# Mutating a minibinder against a Paenibacillus GrpB family protein

The target is a GrpB family protein from Paenibacillus, and the binder is a helical miniprotein of 88 residues.

Target sequence: MEIVSFARNKYHDQATELFLQESKKLKELLAHADIHHVGSSAIPGTLTKGDVDIQVRVKQEDFDEAVRVLESLYPVDEKGEQTASFRSFYTKETILPLGVQLTVCHTKHDVFHKFRDVLLINEGYRDQYDELKASYEGKDLESYREAQRHFFDQLKKTPEYRSM

Starting binder: MSDDDDDDDIEREIEEEIREQPSEFRSIFLSIFMRLKRRRKESGGGLSGEGYRSIRRKFLRLLKAAKENSQNADDYEIAILRLFRLLD

The target's site includes one helical stretch from His12 to Lys24, another from Arg116 to Arg126, a loop at Pro44 and a neighbouring strand. The binder meets it with its second and fourth helices. All structures here are computer models, so every binding outcome is a prediction rather than a measurement.

Each mutant is made from, and compared with, the working design: the best so far, initially the starting binder. Residues belong to the binder unless identified as the target's.

## Mutant 1

With phenylalanine in place of Arg35, asparagine in place of Lys41 and tyrosine in place of Asp74, the binder is expected to be far weaker. The original residues form salt bridges with target Asp13, Glu123 and Lys24, respectively. No reliable complex emerges, perhaps because all three charge pairs go at once.

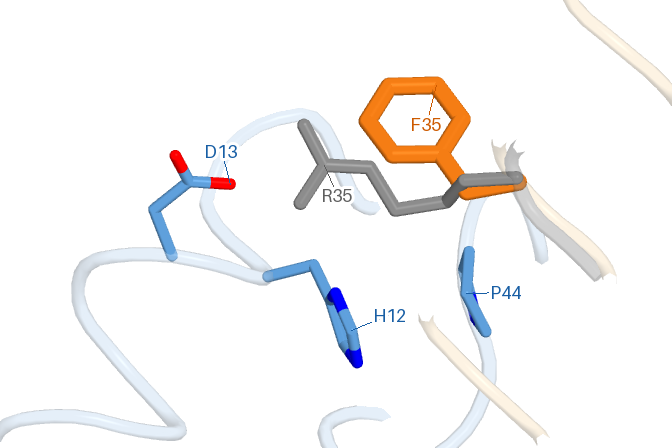
Phenylalanine in place of Arg35, overlaid on the earlier pose near target His12, Asp13 and Pro44 (old side chain gray, new orange, target blue). Only one of the repeated predictions is pictured each time, with dashes for its possible hydrogen bonds; a bond that most other predictions lack is treated as absent in the text.

## Mutant 2

Arginine in place of Glu24, asparagine in place of Arg35 and alanine in place of Leu81 predict a much weaker binder. Glu24, in a loop, only grazes the target, whereas Leu81 rests against target Glu17. The mutant's placement is uncertain, but shortening residues 35 and 81 may strip packing from both helices.

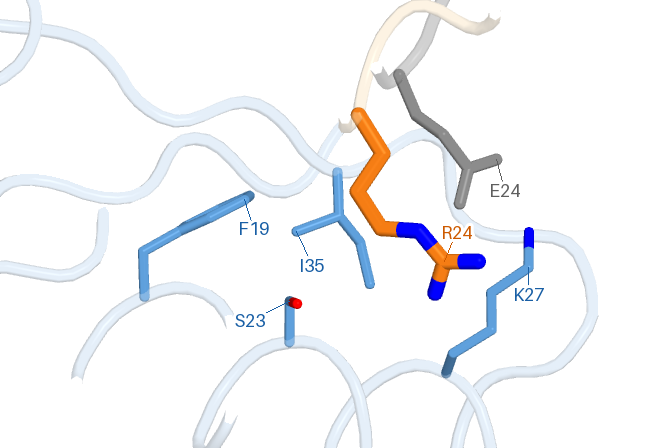
Arginine in place of Glu24, near target Phe19, Lys27 and Ile35.

## Mutant 3

This mutant has glutamate in place of Ser27, lysine in place of Glu77 and leucine in place of Ile80, and is expected to bind far more weakly. Ser27 hydrogen-bonds to target Arg116, while the other two touch target Leu20. Glutamate could in principle pair with that arginine, but might be too long; no dependable pose is available to tell.

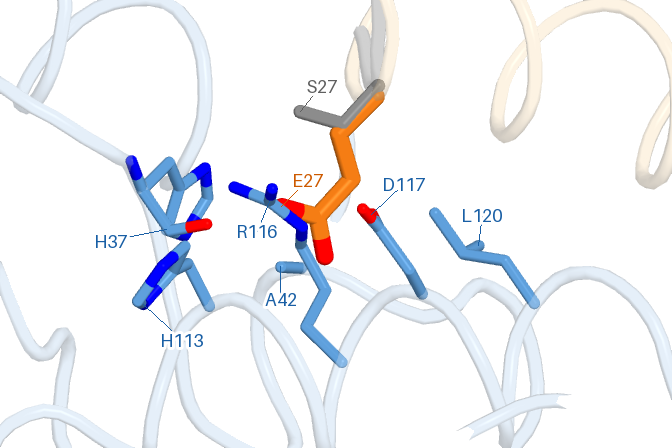
Glutamate in place of Ser27, overlaid on the earlier pose near target Arg116, Asp117 and Leu120.

## Mutant 4

Histidine in place of Ser23, glutamine in place of Arg38 and isoleucine in place of Glu77 give what is expected to be a stronger binder. From its loop, His23 hydrogen-bonds to target Asp34 and His36, which serine hardly reached. Gln38 removes a positive charge near target Arg126, and Ile77 offers target Leu20 a hydrophobic partner. Any of these may help, and this becomes the working design.

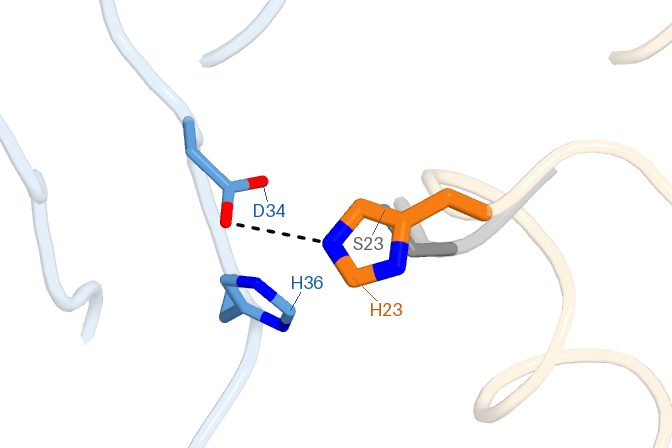
Histidine in place of Ser23, beside target Asp34 and His36.

## Mutant 5

Predicted binding weakens with serine in place of His23, glutamate in place of Arg35 and methionine in place of Phe84. The loop's hydrogen bonds vanish, and residue 35 keeps only its contact with target Pro44, bringing negative charge near target Asp13. Met84 merely brushes that aspartate, where phenylalanine covered target His12, Asp13 and Thr16. Asp74 also loses its salt bridge.

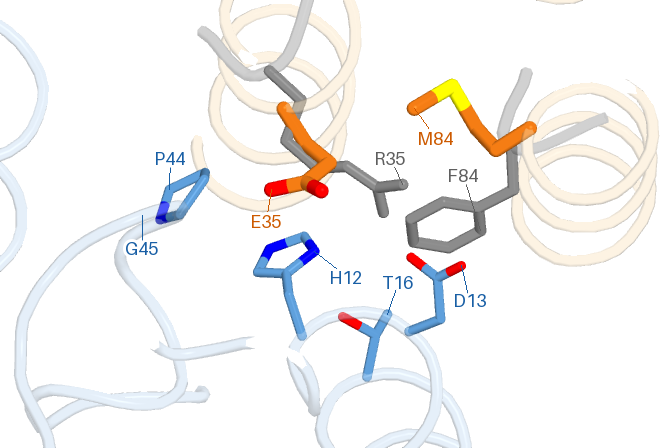
Glutamate in place of Arg35 and methionine in place of Phe84, near target His12, Asp13, Thr16 and Pro44.

## Mutant 6

Arginine in place of Lys41, tryptophan in place of Ile77 and arginine in place of Phe84 are expected to weaken binding greatly. The model cannot place this mutant with confidence. Residue 41 keeps its charge, but tryptophan may crowd target Leu20, and arginine may substitute poorly for the ring's packing.

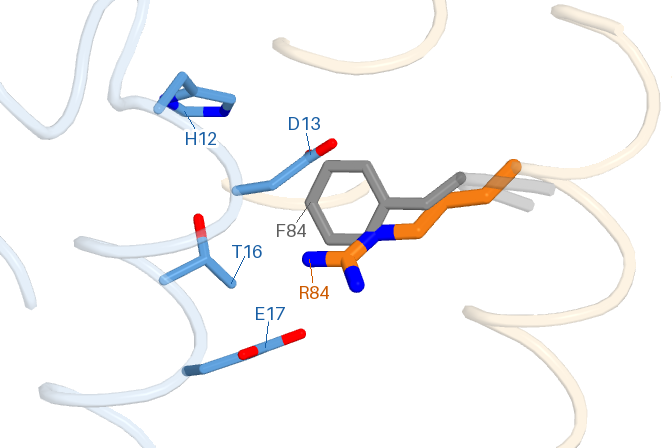
Arginine in place of Phe84, near target His12, Asp13, Thr16 and Glu17.

## Mutant 7

With lysine in place of Leu30, leucine in place of Asp74 and glutamine in place of Leu81, a far weaker binder is expected. No trustworthy pose results. Plausibly, the mutations mismatch the surface: a charge replaces the leucine against target Leu120, while a hydrocarbon replaces the acid paired with target Lys24.

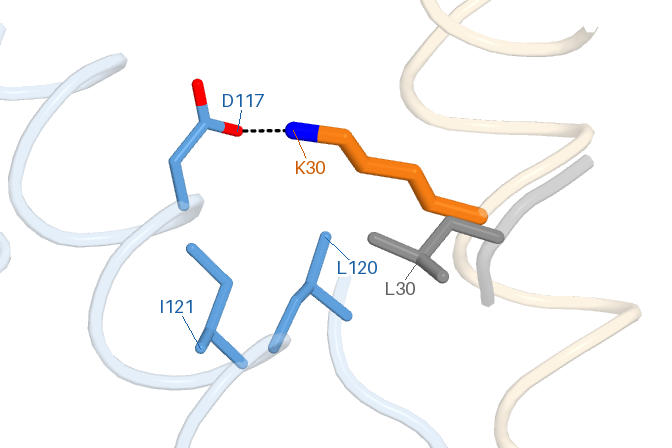
Lysine in place of Leu30, near target Asp117, Leu120 and Ile121.

## Mutant 8

Valine in place of His23, methionine in place of Ile32 and valine in place of Ile80 sharply reduce predicted binding. Val23 cannot make histidine's hydrogen bonds, the shorter Val80 loses target Leu20, and residue 32 remains peripheral. Ile78 and Leu81 gain contacts, but the Asp74 salt bridge breaks, suggesting that the fourth helix shifts.

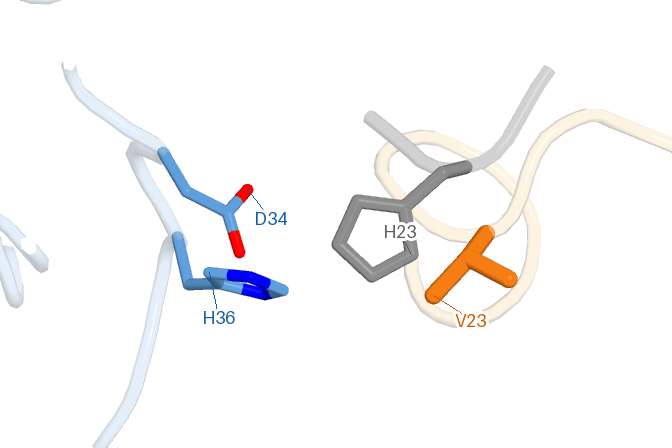
Valine in place of His23, beside target Asp34 and His36.

## Mutant 9

Valine in place of Ile32 and proline in place of Asp74 make an expected weaker binder. Val32 still only skims target His12. Pro74 trades the bridge to target Lys24 for contact with target Leu20, and Ile80 and Phe84 lose packing. Arg85 gains salt bridges to target Asp13 and Glu17, apparently without compensating.

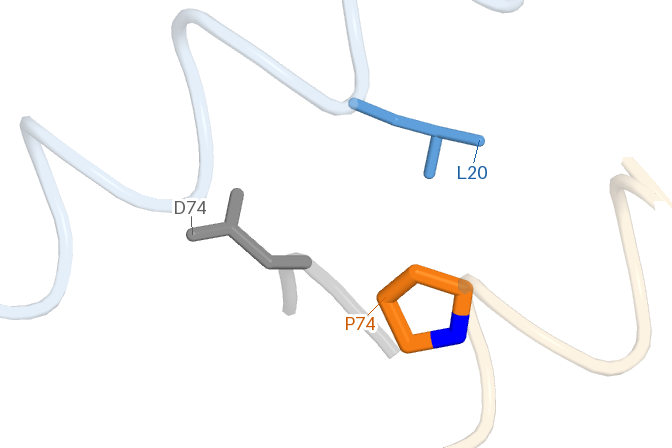
Proline in place of Asp74 near target Leu20, with the earlier binder overlaid on the new pose.

## Mutant 10

Carrying phenylalanine in place of Leu30, tyrosine in place of Arg35 and isoleucine in place of Lys41, this mutant is expected to be much weaker. The bridges to target Asp13 and Glu123 become impossible, and the rings may be too bulky beside target Leu120 and Pro44. With no credible pose, this remains conjecture.

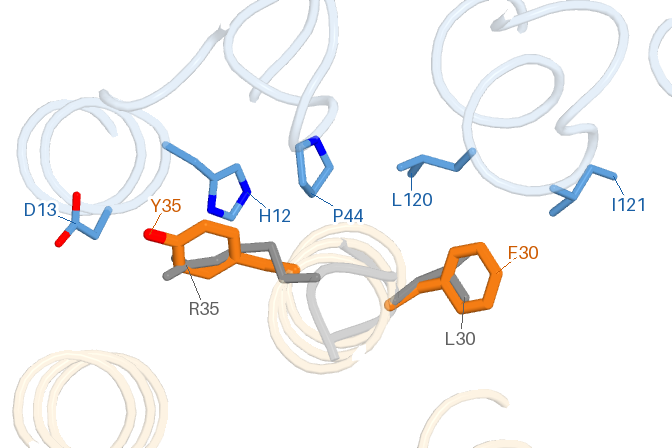
Tyrosine in place of Arg35 and phenylalanine in place of Leu30, near target His12, Pro44 and Leu120.

## Mutant 11

Lysine in place of Ile32 and methionine in place of Ile77 bring a large drop in predicted binding. No reliable complex forms, which the old contacts scarcely explain: Ile32 hardly meets the target, and methionine could still suit target Leu20. Ile32 might instead support the binder's own fold.

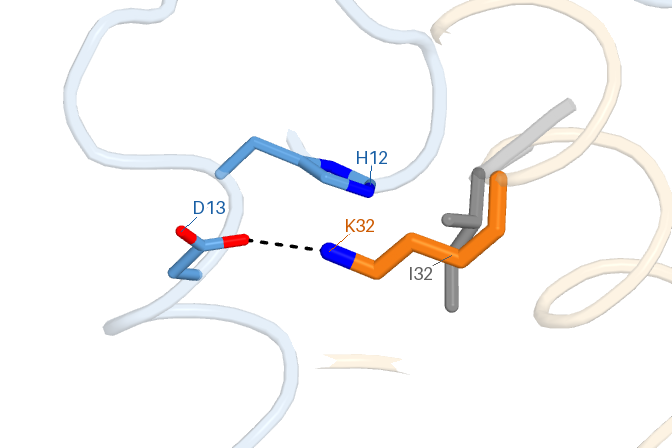
Lysine in place of Ile32, near target His12 and Asp13.

## Mutant 12

With valine in place of Arg35 and arginine in place of Lys67, the binder is expected to be stronger. Val35 keeps the contact with target Pro44 but gives up those with target His12 and Asp13. Residue 67, on the third helix, has no lasting target contact either way. The contacts do not explain the gain, but show that Arg35's salt bridge is dispensable. This is the new working design.

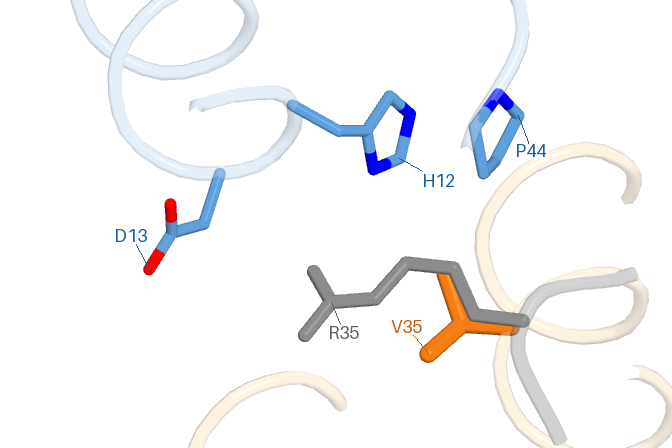
Valine in place of Arg35, near target His12, Asp13 and Pro44.

## Mutant 13

Alanine in place of Ser31, isoleucine in place of Met34 and methionine in place of Phe84 yield a binder expected to be weaker. Ala31 cannot hydrogen-bond to target His12. Ile34 retains target Pro44 and Leu120 but loses target Ile43 and Arg126, while Met84 preserves phenylalanine's contacts. No single mutation can be blamed.

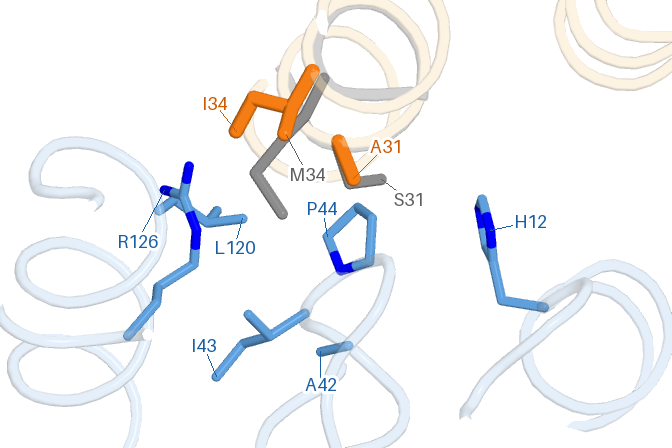
Isoleucine in place of Met34 and alanine in place of Ser31, near target His12, Pro44, Leu120 and Arg126.

## Mutant 14

Far weaker binding is predicted for arginine in place of Ile77, alanine in place of Leu81 and leucine in place of Phe84. Arg77 touches target Leu20 but also the like-charged target Lys24. Ala81 no longer reaches target Glu17, and Leu84 loses target His12. Together, these changes probably loosen the fourth helix's hold.

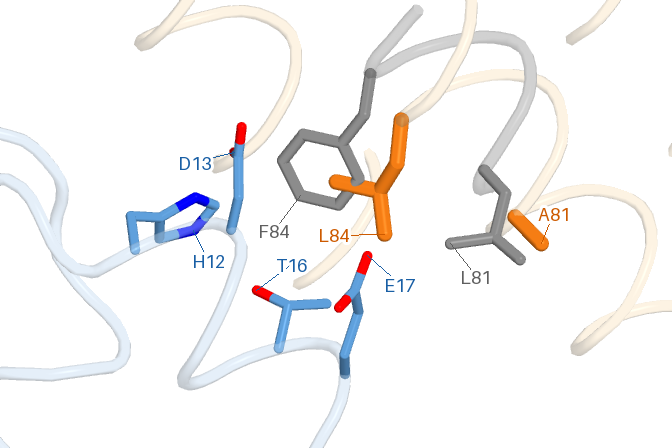
Leucine in place of Phe84 and alanine in place of Leu81, near target His12, Asp13, Thr16 and Glu17.

## Mutant 15

Leucine in place of Gln38, lysine in place of Arg39 and methionine in place of Phe84 leave expected binding about the same. Leu38 still touches target Pro44, though without the hydrogen bond Gln38 now makes to its backbone. Residue 39 stays off the interface. Met84 loses target His12, and His23 loses target His36. These losses seem tolerable, but the working design is unchanged.

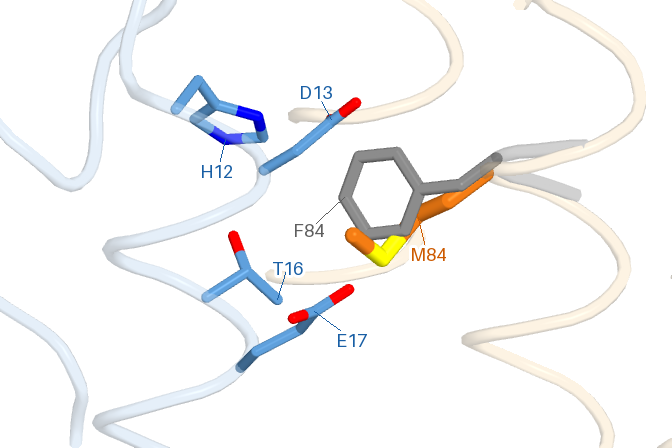
Methionine in place of Phe84, near target His12, Asp13, Thr16 and Glu17.

## Mutant 16

Valine in place of Met34, lysine in place of Val35 and methionine in place of Phe84 produce an expected stronger binder. Val34 makes fewer contacts but holds target Pro44 and Leu120. Lys35 restores the bridge to target Asp13 while touching Pro44, and Met84 exchanges target His12 for Glu17. His23 loses target His36. The new charge pair may contribute, though nothing isolates it. All three mutations enter the working design.

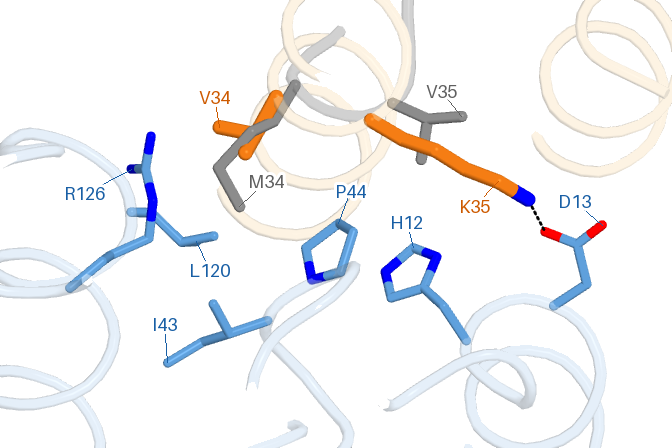
Valine in place of Met34 and lysine in place of Val35, near target Asp13, Pro44 and Leu120.

## Mutant 17

With alanine in place of Ser31 and arginine in place of Leu81, predicted binding hardly moves. Ala31 forfeits the hydrogen bond to target His12 but lies against target Pro44 and Leu120. Arg81 forms a salt bridge with target Glu17, which Met84 stops touching. Gains and losses may cancel, and neither mutation is kept.

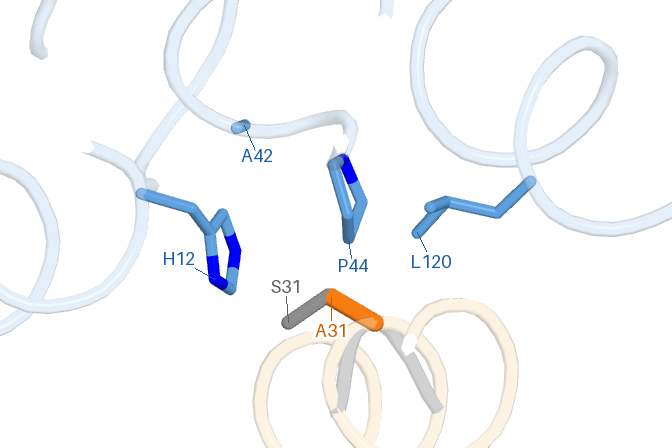
Alanine in place of Ser31, near target His12, Pro44 and Leu120.

## Mutant 18

Lysine in place of Glu20, phenylalanine in place of His23 and glycine in place of Ser31 are expected to make a far weaker binder. Residue 20, on the first helix, has no lasting target contact in either form. Phe23 loses the hydrogen bond to target Asp34. Gly31 gives up both hydrogen bonding and packing, and its flexibility may destabilize the helix.

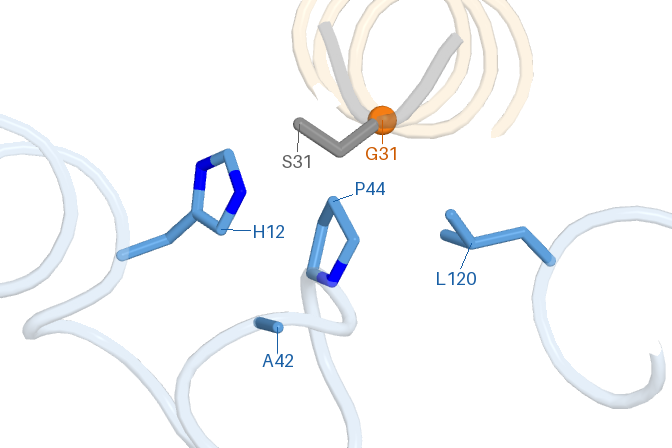
Glycine in place of Ser31, near target His12, Pro44 and Leu120.

## What the target wants from a binder

Mutant 16 is the best design overall, expected to be far stronger than the starting binder, with a confidently modelled interface. It carries His23, Val34, Lys35, Gln38, Arg67, Ile77 and Met84.

Final binder: MSDDDDDDDIEREIEEEIREQPHEFRSIFLSIFVKLKQRRKESGGGLSGEGYRSIRRKFLRLLKAARENSQNADDYIIAILRLMRLLD

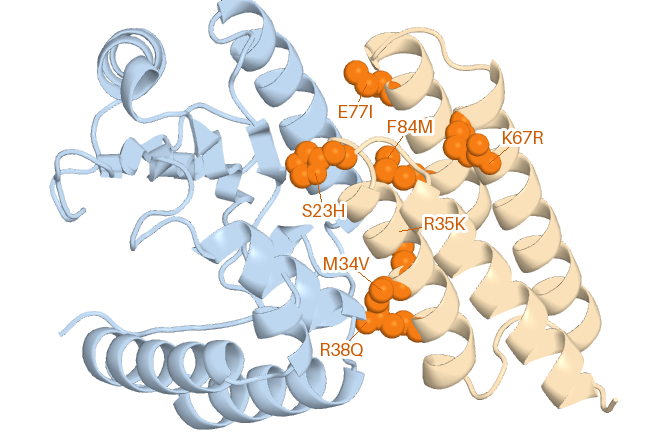
The final complex, with the target pale blue, the binder pale orange and side chains that differ from the start as orange spheres.

Because the mutations came in groups, single-position preferences are tentative. The predictions favor moderately sized hydrophobic side chains on both helices. Ile28 meets target Phe19, Leu30 and Val34 cover target Leu120, Ile77 and Ile80 meet target Leu20, and Leu81 and Met84 lie along the target's Asp13 to Glu17 stretch.

Around this packing, they favor matched polar partners: His23 for target Asp34, Ser27 for target Arg116, Lys41 for target Glu123 and Asp74 for target Lys24. Position 31 suits serine, with alanine tolerated in one combination. Position 35 accepts valine or lysine against target Pro44, lysine also pairing with target Asp13. Position 38 suits a neutral side chain.

The predictions argue against aromatic rings at 30, 35 or 77, an acid at 35, positive charge at 30 or 77, glycine at 31 and alanine at 81. Every mutant that replaces His23, Ile32, Lys41 or Asp74 is also expected to be weaker, so those are best left alone.